# Nanobody mutations against an Aeromonas ParB/sulfiredoxin domain protein

The target was a ParB/sulfiredoxin domain-containing protein from Aeromonas, of which the sequence shown may be a single domain. The binding site spanned helix, strand and loop residues, both hydrophobic and polar, and the binder was a nanobody (VHH).

Target sequence: MPTIEFIKPISPETMIPALAIGIKEGEVETEMVTLQLSKIDQAWRKDRFSYSGLGGMDRKESKIRGVKNWISTYSKVHAPIIYITNNDPKNLFFVDGRHTTAFLTESGYKEAKFIIPSIQLNIILNSFA

Starting nanobody: QVQLVESGGGSAQPGGSLRLSCAVSGSIKNPLALGWFRQAPGKQRELVARINTVLQKANYADSVKGRFTISRDNGWNTVYLQSNSLKPEDSAVYYCNVRVFDSRTKEFYDYWGQGTQVTVSS

In silico complex, binder last:
Amino acid sequence: MPTIEFIKPISPETMIPALAIGIKEGEVETEMVTLQLSKIDQAWRKDRFSYSGLGGMDRKESKIRGVKNWISTYSKVHAPIIYITNNDPKNLFFVDGRHTTAFLTESGYKEAKFIIPSIQLNIILNSFA
Amino acid sequence: QVQLVESGGGSAQPGGSLRLSCAVSGSIKNPLALGWFRQAPGKQRELVARINTVLQKANYADSVKGRFTISRDNGWNTVYLQSNSLKPEDSAVYYCNVRVFDSRTKEFYDYWGQGTQVTVSS
Repeated sequence: MPTIEFIKPISPETMIPALAIGIKEGEVETEMVTLQLSKIDQAWRKDRFSYSGLGGMDRKESKIRGVKNWISTYSKVHAPIIYITNNDPKNLFFVDGRHTTAFLTESGYKEAKFIIPSIQLNIILNSFA
Repeated sequence: QVQLVESGGGSAQPGGSLRLSCAVSGSIKNPLALGWFRQAPGKQRELVARINTVLQKANYADSVKGRFTISRDNGWNTVYLQSNSLKPEDSAVYYCNVRVFDSRTKEFYDYWGQGTQVTVSS
């Protein structure tokens, strides 16, 4: 399988929805971390409405093909952006990168880089690294 | 179906305290924030205090900092506002609010309670 470069989006305004609810700009720091795709998938698939893997209600085959074509052309992709709520790893949500994550998992990759809120570093690593 | 029911409002003397409660019923899948807003007659509804569930952080309006404390129970069933050192200008209808984010549509949704009156006499 080809090696993929994971890149960080330039604009912090596209980060965690917490920026949209009255957190002052610059208060949400993020980190890029390596997580196990199987562990992400196990937690994520329980939310059928947002799940973009096989059998998920958010799956769009055109988006899966788009990710495949992009990666085959450039060998790089924006790192998916995720967060949890209420300090509970079962409440896993995506800001972006659902179809990227689904494609990588279905293609047999074991791990990928994800952008997360820095304040959630320990709980996310304990659950998904 | 989600319902938010406020309680604990009423009358207080200046310098007194009230504890507002908001009972949250129904299933909320992805609460982004839980908070309190208030509206005095002839004024716009304004934020009082809000807990961000992602950052585990509370934000307060400048007018209540150091006097009001927002908290919640572990199960997301109840949100509280401890309102100390009350002033006549704190008189308003206080509304509980829960905001959710749907990552599929990237839309925010708000749930509101019916409001509870707080009256601080002069």

Residues are numbered sequentially along each chain, not by an antibody scheme. All structures were computed, and every effect was judged from the modelled interface rather than measured. Each variant was made from, and compared with, the best design so far.

## L32I

Binder Leu32, in CDR1, initially rested against target Pro17. Changing it to isoleucine raised predicted affinity, and the mutation was kept. Ile32 contacted target Ile21 instead, suggesting that its branched shape suited that hydrophobic neighbour. The gain came despite the loss of a salt bridge between binder Arg104 and target Asp58.

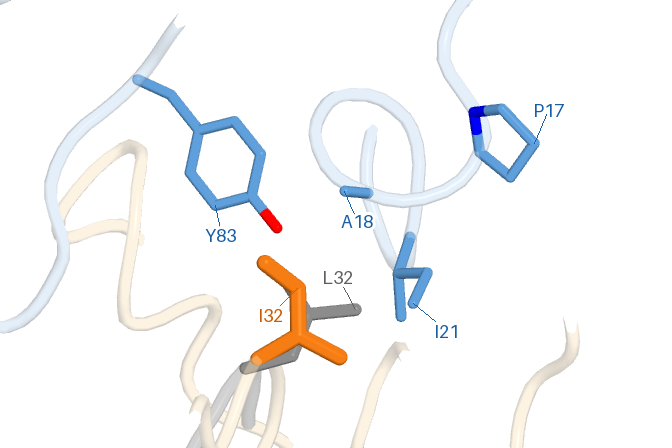
L32I near target Pro17, Ala18, Ile21 and Tyr83, with the old side chain gray, the new one orange and target residues blue. Only one of the repeated predictions is pictured each time, with dashes for its possible hydrogen bonds; the discussion ignores those that don't recur across predictions.

## R99Q

Arg99, in the binder's CDR3, lay against target Ile21. With glutamine there, predicted affinity fell sharply, and the mutation was dropped. The complex could not be modelled reliably. Arginine's long aliphatic stem may have covered Ile21 in a way that the shorter glutamine could not.

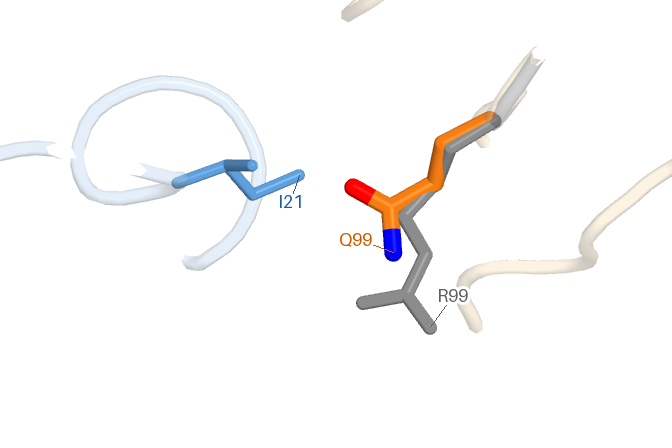
R99Q overlaid on the earlier design's pose, beside target Ile21.

## S103L

Binder Ser103, in CDR3, only grazed target Ser50, Phe94 and Arg98. Leucine caused a large fall in predicted affinity and was rejected. No dependable binding arrangement emerged, possibly because the site had too little room for the bulkier side chain.

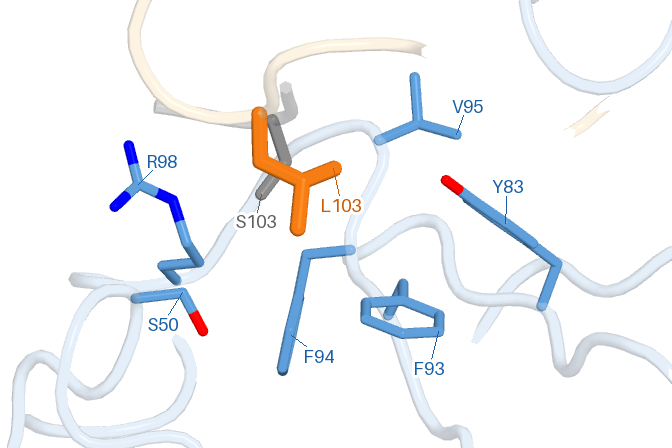
S103L overlaid on the earlier design's pose, among target Ser50, Phe93, Phe94 and Arg98.

## K29F + Q56M

Binder Lys29, in CDR1, had no consistent target contact, while Gln56, in CDR2, brushed target Asn86 and Asn87. Predicted affinity rose with the pair, and both mutations were carried forward. Phe29 met target Phe49, and Met56 settled against Asn86. Either the aromatic pairing or the closer fit of methionine could have helped, but this variant did not separate them.

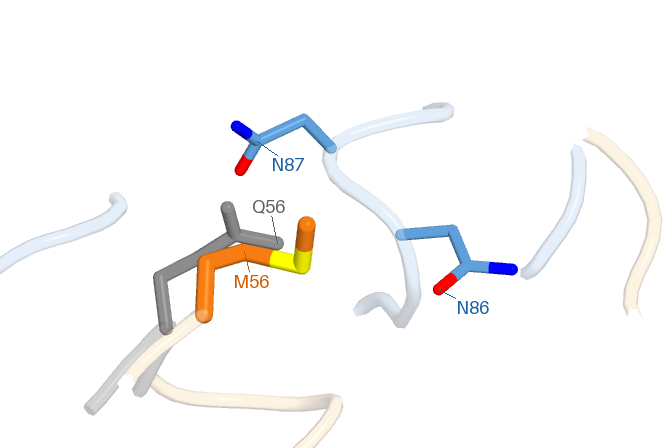
Q56M next to target Asn86 and Asn87.

## E107K

This mutation reversed the charge of binder Glu107, a CDR3 residue with no stable target contact. Predicted affinity was essentially unchanged, so glutamate stayed. Lys107 also found no partner, which probably explained why its charge mattered little. Binder Ile32 gained a contact with target Tyr83, without evident benefit.

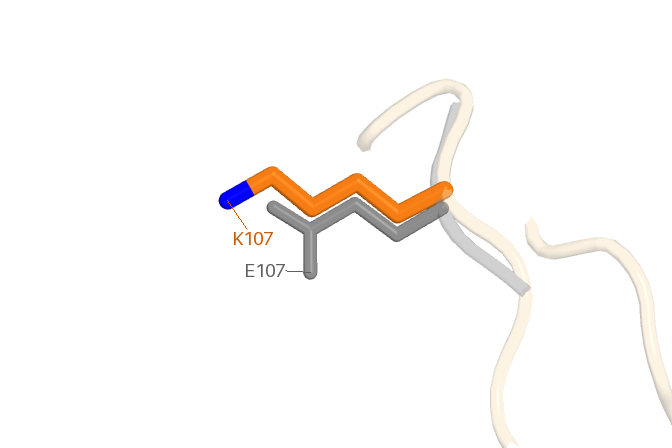
E107K, with no target residue near enough to be drawn.

## P31I

Binder Pro31, in CDR1, made only slight contact with target Thr85. Isoleucine increased predicted affinity, and this variant became the best design so far. Ile31 touched Thr85 just as lightly, so the contacts did not explain the gain. Removing proline's backbone constraint may have let the loop sit more favorably.

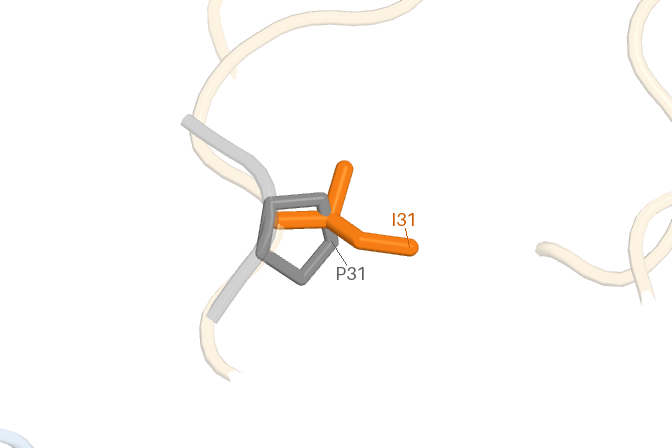
P31I, with no target residue within drawing range.

## M56G

Binder Met56 now lay against both Asn86 and Asn87 of the target. Predicted affinity fell steeply on mutation to glycine, and methionine was retained. The variant could not be placed on the target with confidence. Removing the side chain presumably uncovered the asparagine loop and may also have loosened CDR2.

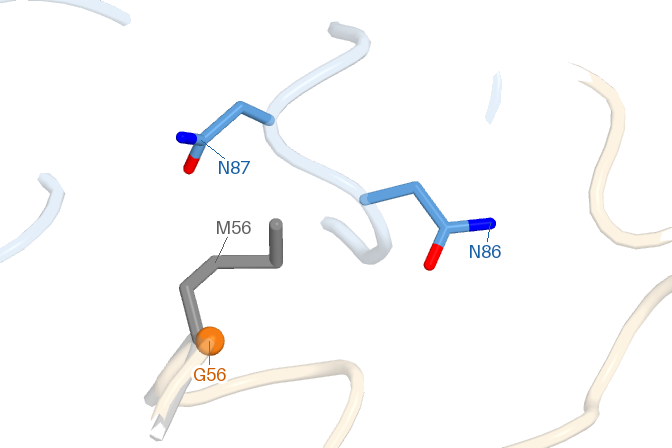
M56G overlaid on the earlier design's pose, by target Asn86 and Asn87.

## F108A

Phe108, in the binder's CDR3, was another neighbour of target Ile21. Alanine lowered predicted affinity greatly and was discarded. The position of the nanobody on the target became uncertain. A methyl group probably could not replace the broad nonpolar surface that the ring offered Ile21.

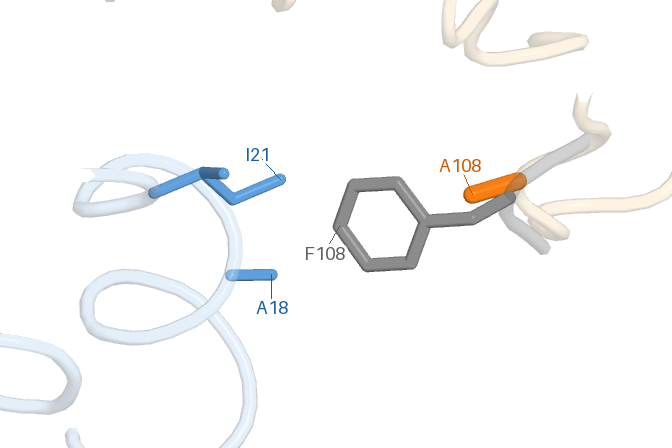
F108A overlaid on the earlier design's pose, near target Ala18 and Ile21.

## A33G + E107K

Binder Ala33, in CDR1, skimmed target Ile21, and Glu107 still had no regular partner. Together, the mutations left predicted affinity about level, and neither was adopted. Gly33 remained in marginal contact with Ile21, and Lys107 again made no lasting contact. Since E107K alone had been neutral, the Ala33 methyl group appeared to contribute little.

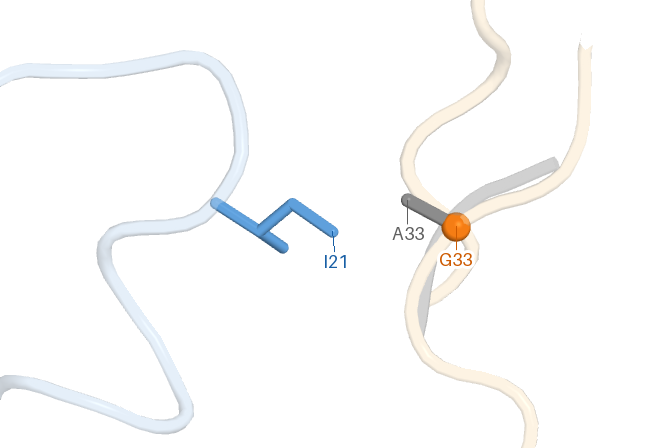
A33G beside target Ile21.

## F101L

Binder Phe101, in CDR3, lightly contacted target Tyr83, Phe94 and Val95. Leucine brought a large fall in predicted affinity and was not kept. Leu101 retained only a faint contact with Tyr83, and binder Lys106 lost both its packing and its salt bridge with target Asp96. The aromatic ring may therefore have supported the shape of CDR3, making it more important than its direct contacts implied.

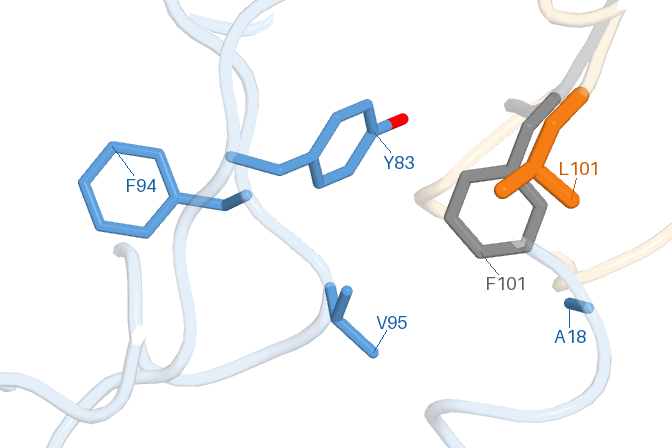
F101L among target Ala18, Tyr83, Phe94 and Val95.

## A58P + R104K

Binder Ala58, in CDR2, did not consistently reach the target, whereas Arg104, in CDR3, rested against target Ser50 and Asp58. Predicted affinity dropped sharply, and the pair was rejected. No reliable complex was obtained. Proline might have distorted CDR2, or lysine might have been a poor substitute for arginine's flat guanidinium group, but neither mutation was tested alone.

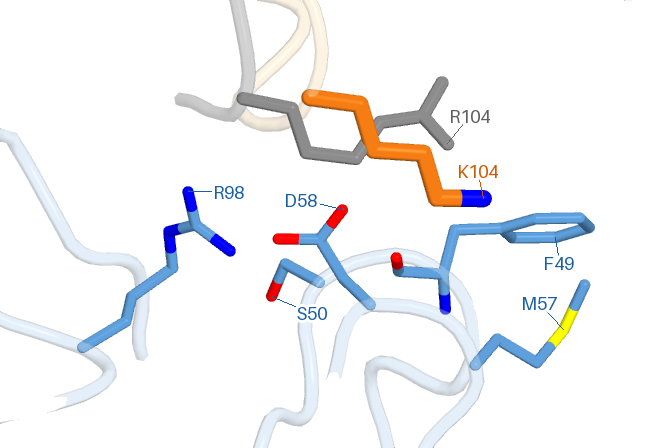
R104K overlaid on the earlier design's pose, near target Phe49, Ser50, Asp58 and Arg98.

## S103N

In the best design so far, binder Ser103 sat against target Phe94. Asparagine reduced predicted affinity, so serine remained. Asn103 formed hydrogen bonds to target Tyr83 and the Phe94 backbone and contacted Phe93, but binder Lys106 lost its packing against target Asp96. As with leucine, the longer side chain may have displaced CDR3, here at a cost that the new bonds did not repay.

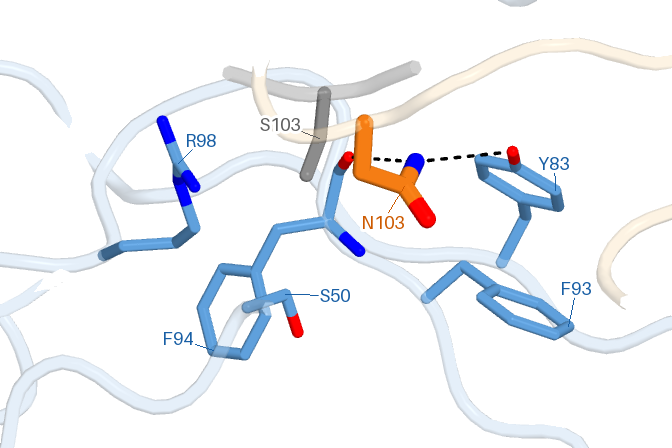
S103N among target Ser50, Tyr83, Phe93, Phe94 and Arg98.

## M56Q

This mutation returned binder Met56, which covered target Asn86 and Asn87, to the original glutamine. Predicted affinity fell, and the reversion was not adopted. Gln56 contacted only Asn87. This isolated a benefit of methionine, whose flexible nonpolar chain probably fitted the loop better than glutamine and was less costly to bury.

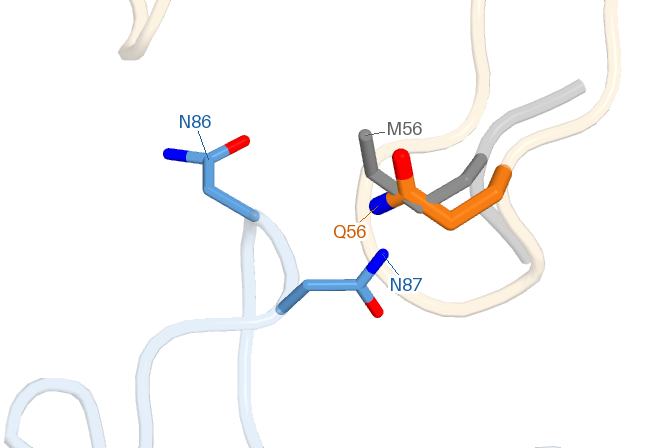
M56Q alongside target Asn86 and Asn87.

## S103P

Binder Ser103, the neighbour of target Phe94, was next changed to proline. Predicted affinity held roughly steady, and serine was kept. Pro103 leaned against target Arg98 instead. Taken with the leucine and asparagine variants, this suggested that compactness mattered more here than the serine hydroxyl.

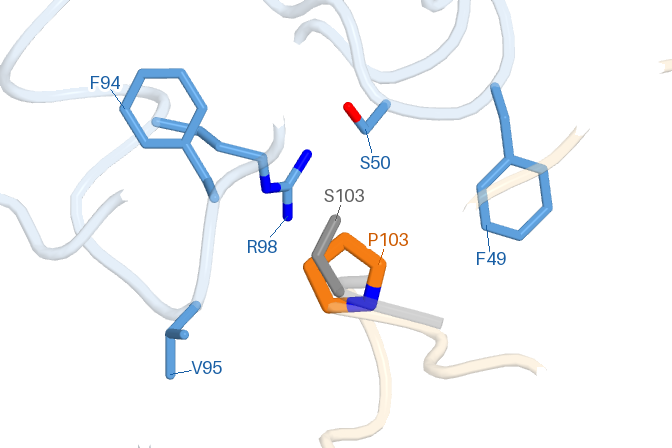
S103P near target Phe49, Ser50, Phe94, Val95 and Arg98.

## M56Q + N59H

Binder Met56 contacted target Asn86 and Asn87, and Asn59, also in CDR2, lay against target Gly22. The double mutation lowered predicted affinity and was set aside. Gln56 reached both asparagines this time, while His59 had no persistent contact. M56Q alone had also caused a fall, so the effect of histidine was unclear. Glutamine's shortfall seemed to involve its chemistry and not just its reach.

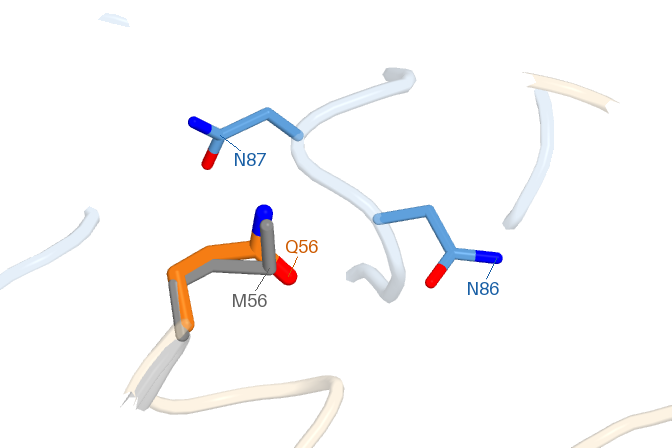
M56Q with target Asn86 and Asn87.

## N59F

Binder Asn59, adjacent to target Gly22, was mutated alone to phenylalanine. There was no appreciable change in predicted affinity, and asparagine stayed. Phe59 contacted target Ile23 instead, apparently trading one contact for another of similar value.

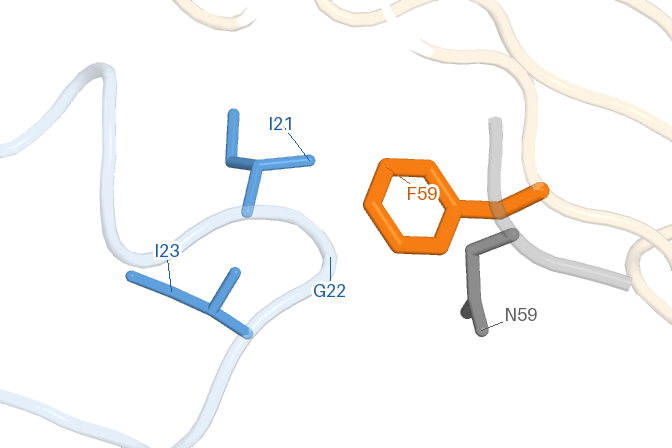
N59F beside target Ile21, Gly22 and Ile23.

## Final design

The best design overall was K29F + P31I + L32I + Q56M. Its predicted affinity was far higher than that of the starting nanobody, although the modelled interface carried only moderate confidence.

Final nanobody: QVQLVESGGGSAQPGGSLRLSCAVSGSIFNIIALGWFRQAPGKQRELVARINTVLMKANYADSVKGRFTISRDNGWNTVYLQSNSLKPEDSAVYYCNVRVFDSRTKEFYDYWGQGTQVTVSS

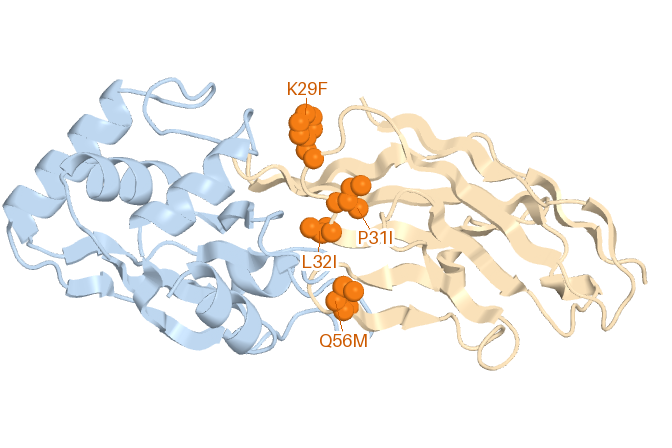
The final complex, with the target pale blue, the binder pale orange and side chains that differ from the start as orange spheres.

## What the predictions favored for this target

The predictions favored substantial side chains around target Ile21, which was contacted by binder Ile32, Arg50, Arg99 and Phe108, with binder Asn52 hydrogen-bonded to its backbone. Isoleucine was preferred to leucine at position 32, and shortening Arg99 or Phe108 was very costly.

At the target's Asn86–Asn87 loop, they favored a long, nonpolar methionine at binder position 56 over glutamine or glycine. Binder Thr53 formed a backbone hydrogen bond with Asn86, and framework Trp76 lay against the same residue. Nearby, binder Asn30 and Val54 engaged target Tyr83. These four binder residues were never varied.

In CDR3, the models favored an aromatic ring at position 101 and a compact serine or proline at 103. Binder Lys106 formed a salt bridge with target Asp96, and two unfavorable variants disturbed their contact. Keeping binder Arg104 and Ala58 was the cautious choice, since they were only changed together.

In CDR1, isoleucine was favored over proline at position 31 for reasons the contacts did not reveal. Phe29 was never tested alone and was not among the final contacts. Glycine at binder position 33, phenylalanine at 59 and lysine at 107 appeared tolerated but offered no gain. Overall, the predictions argued against trimming the large side chains at 56, 99, 101 and 108, and against lengthening the one at 103, even when that added hydrogen bonds.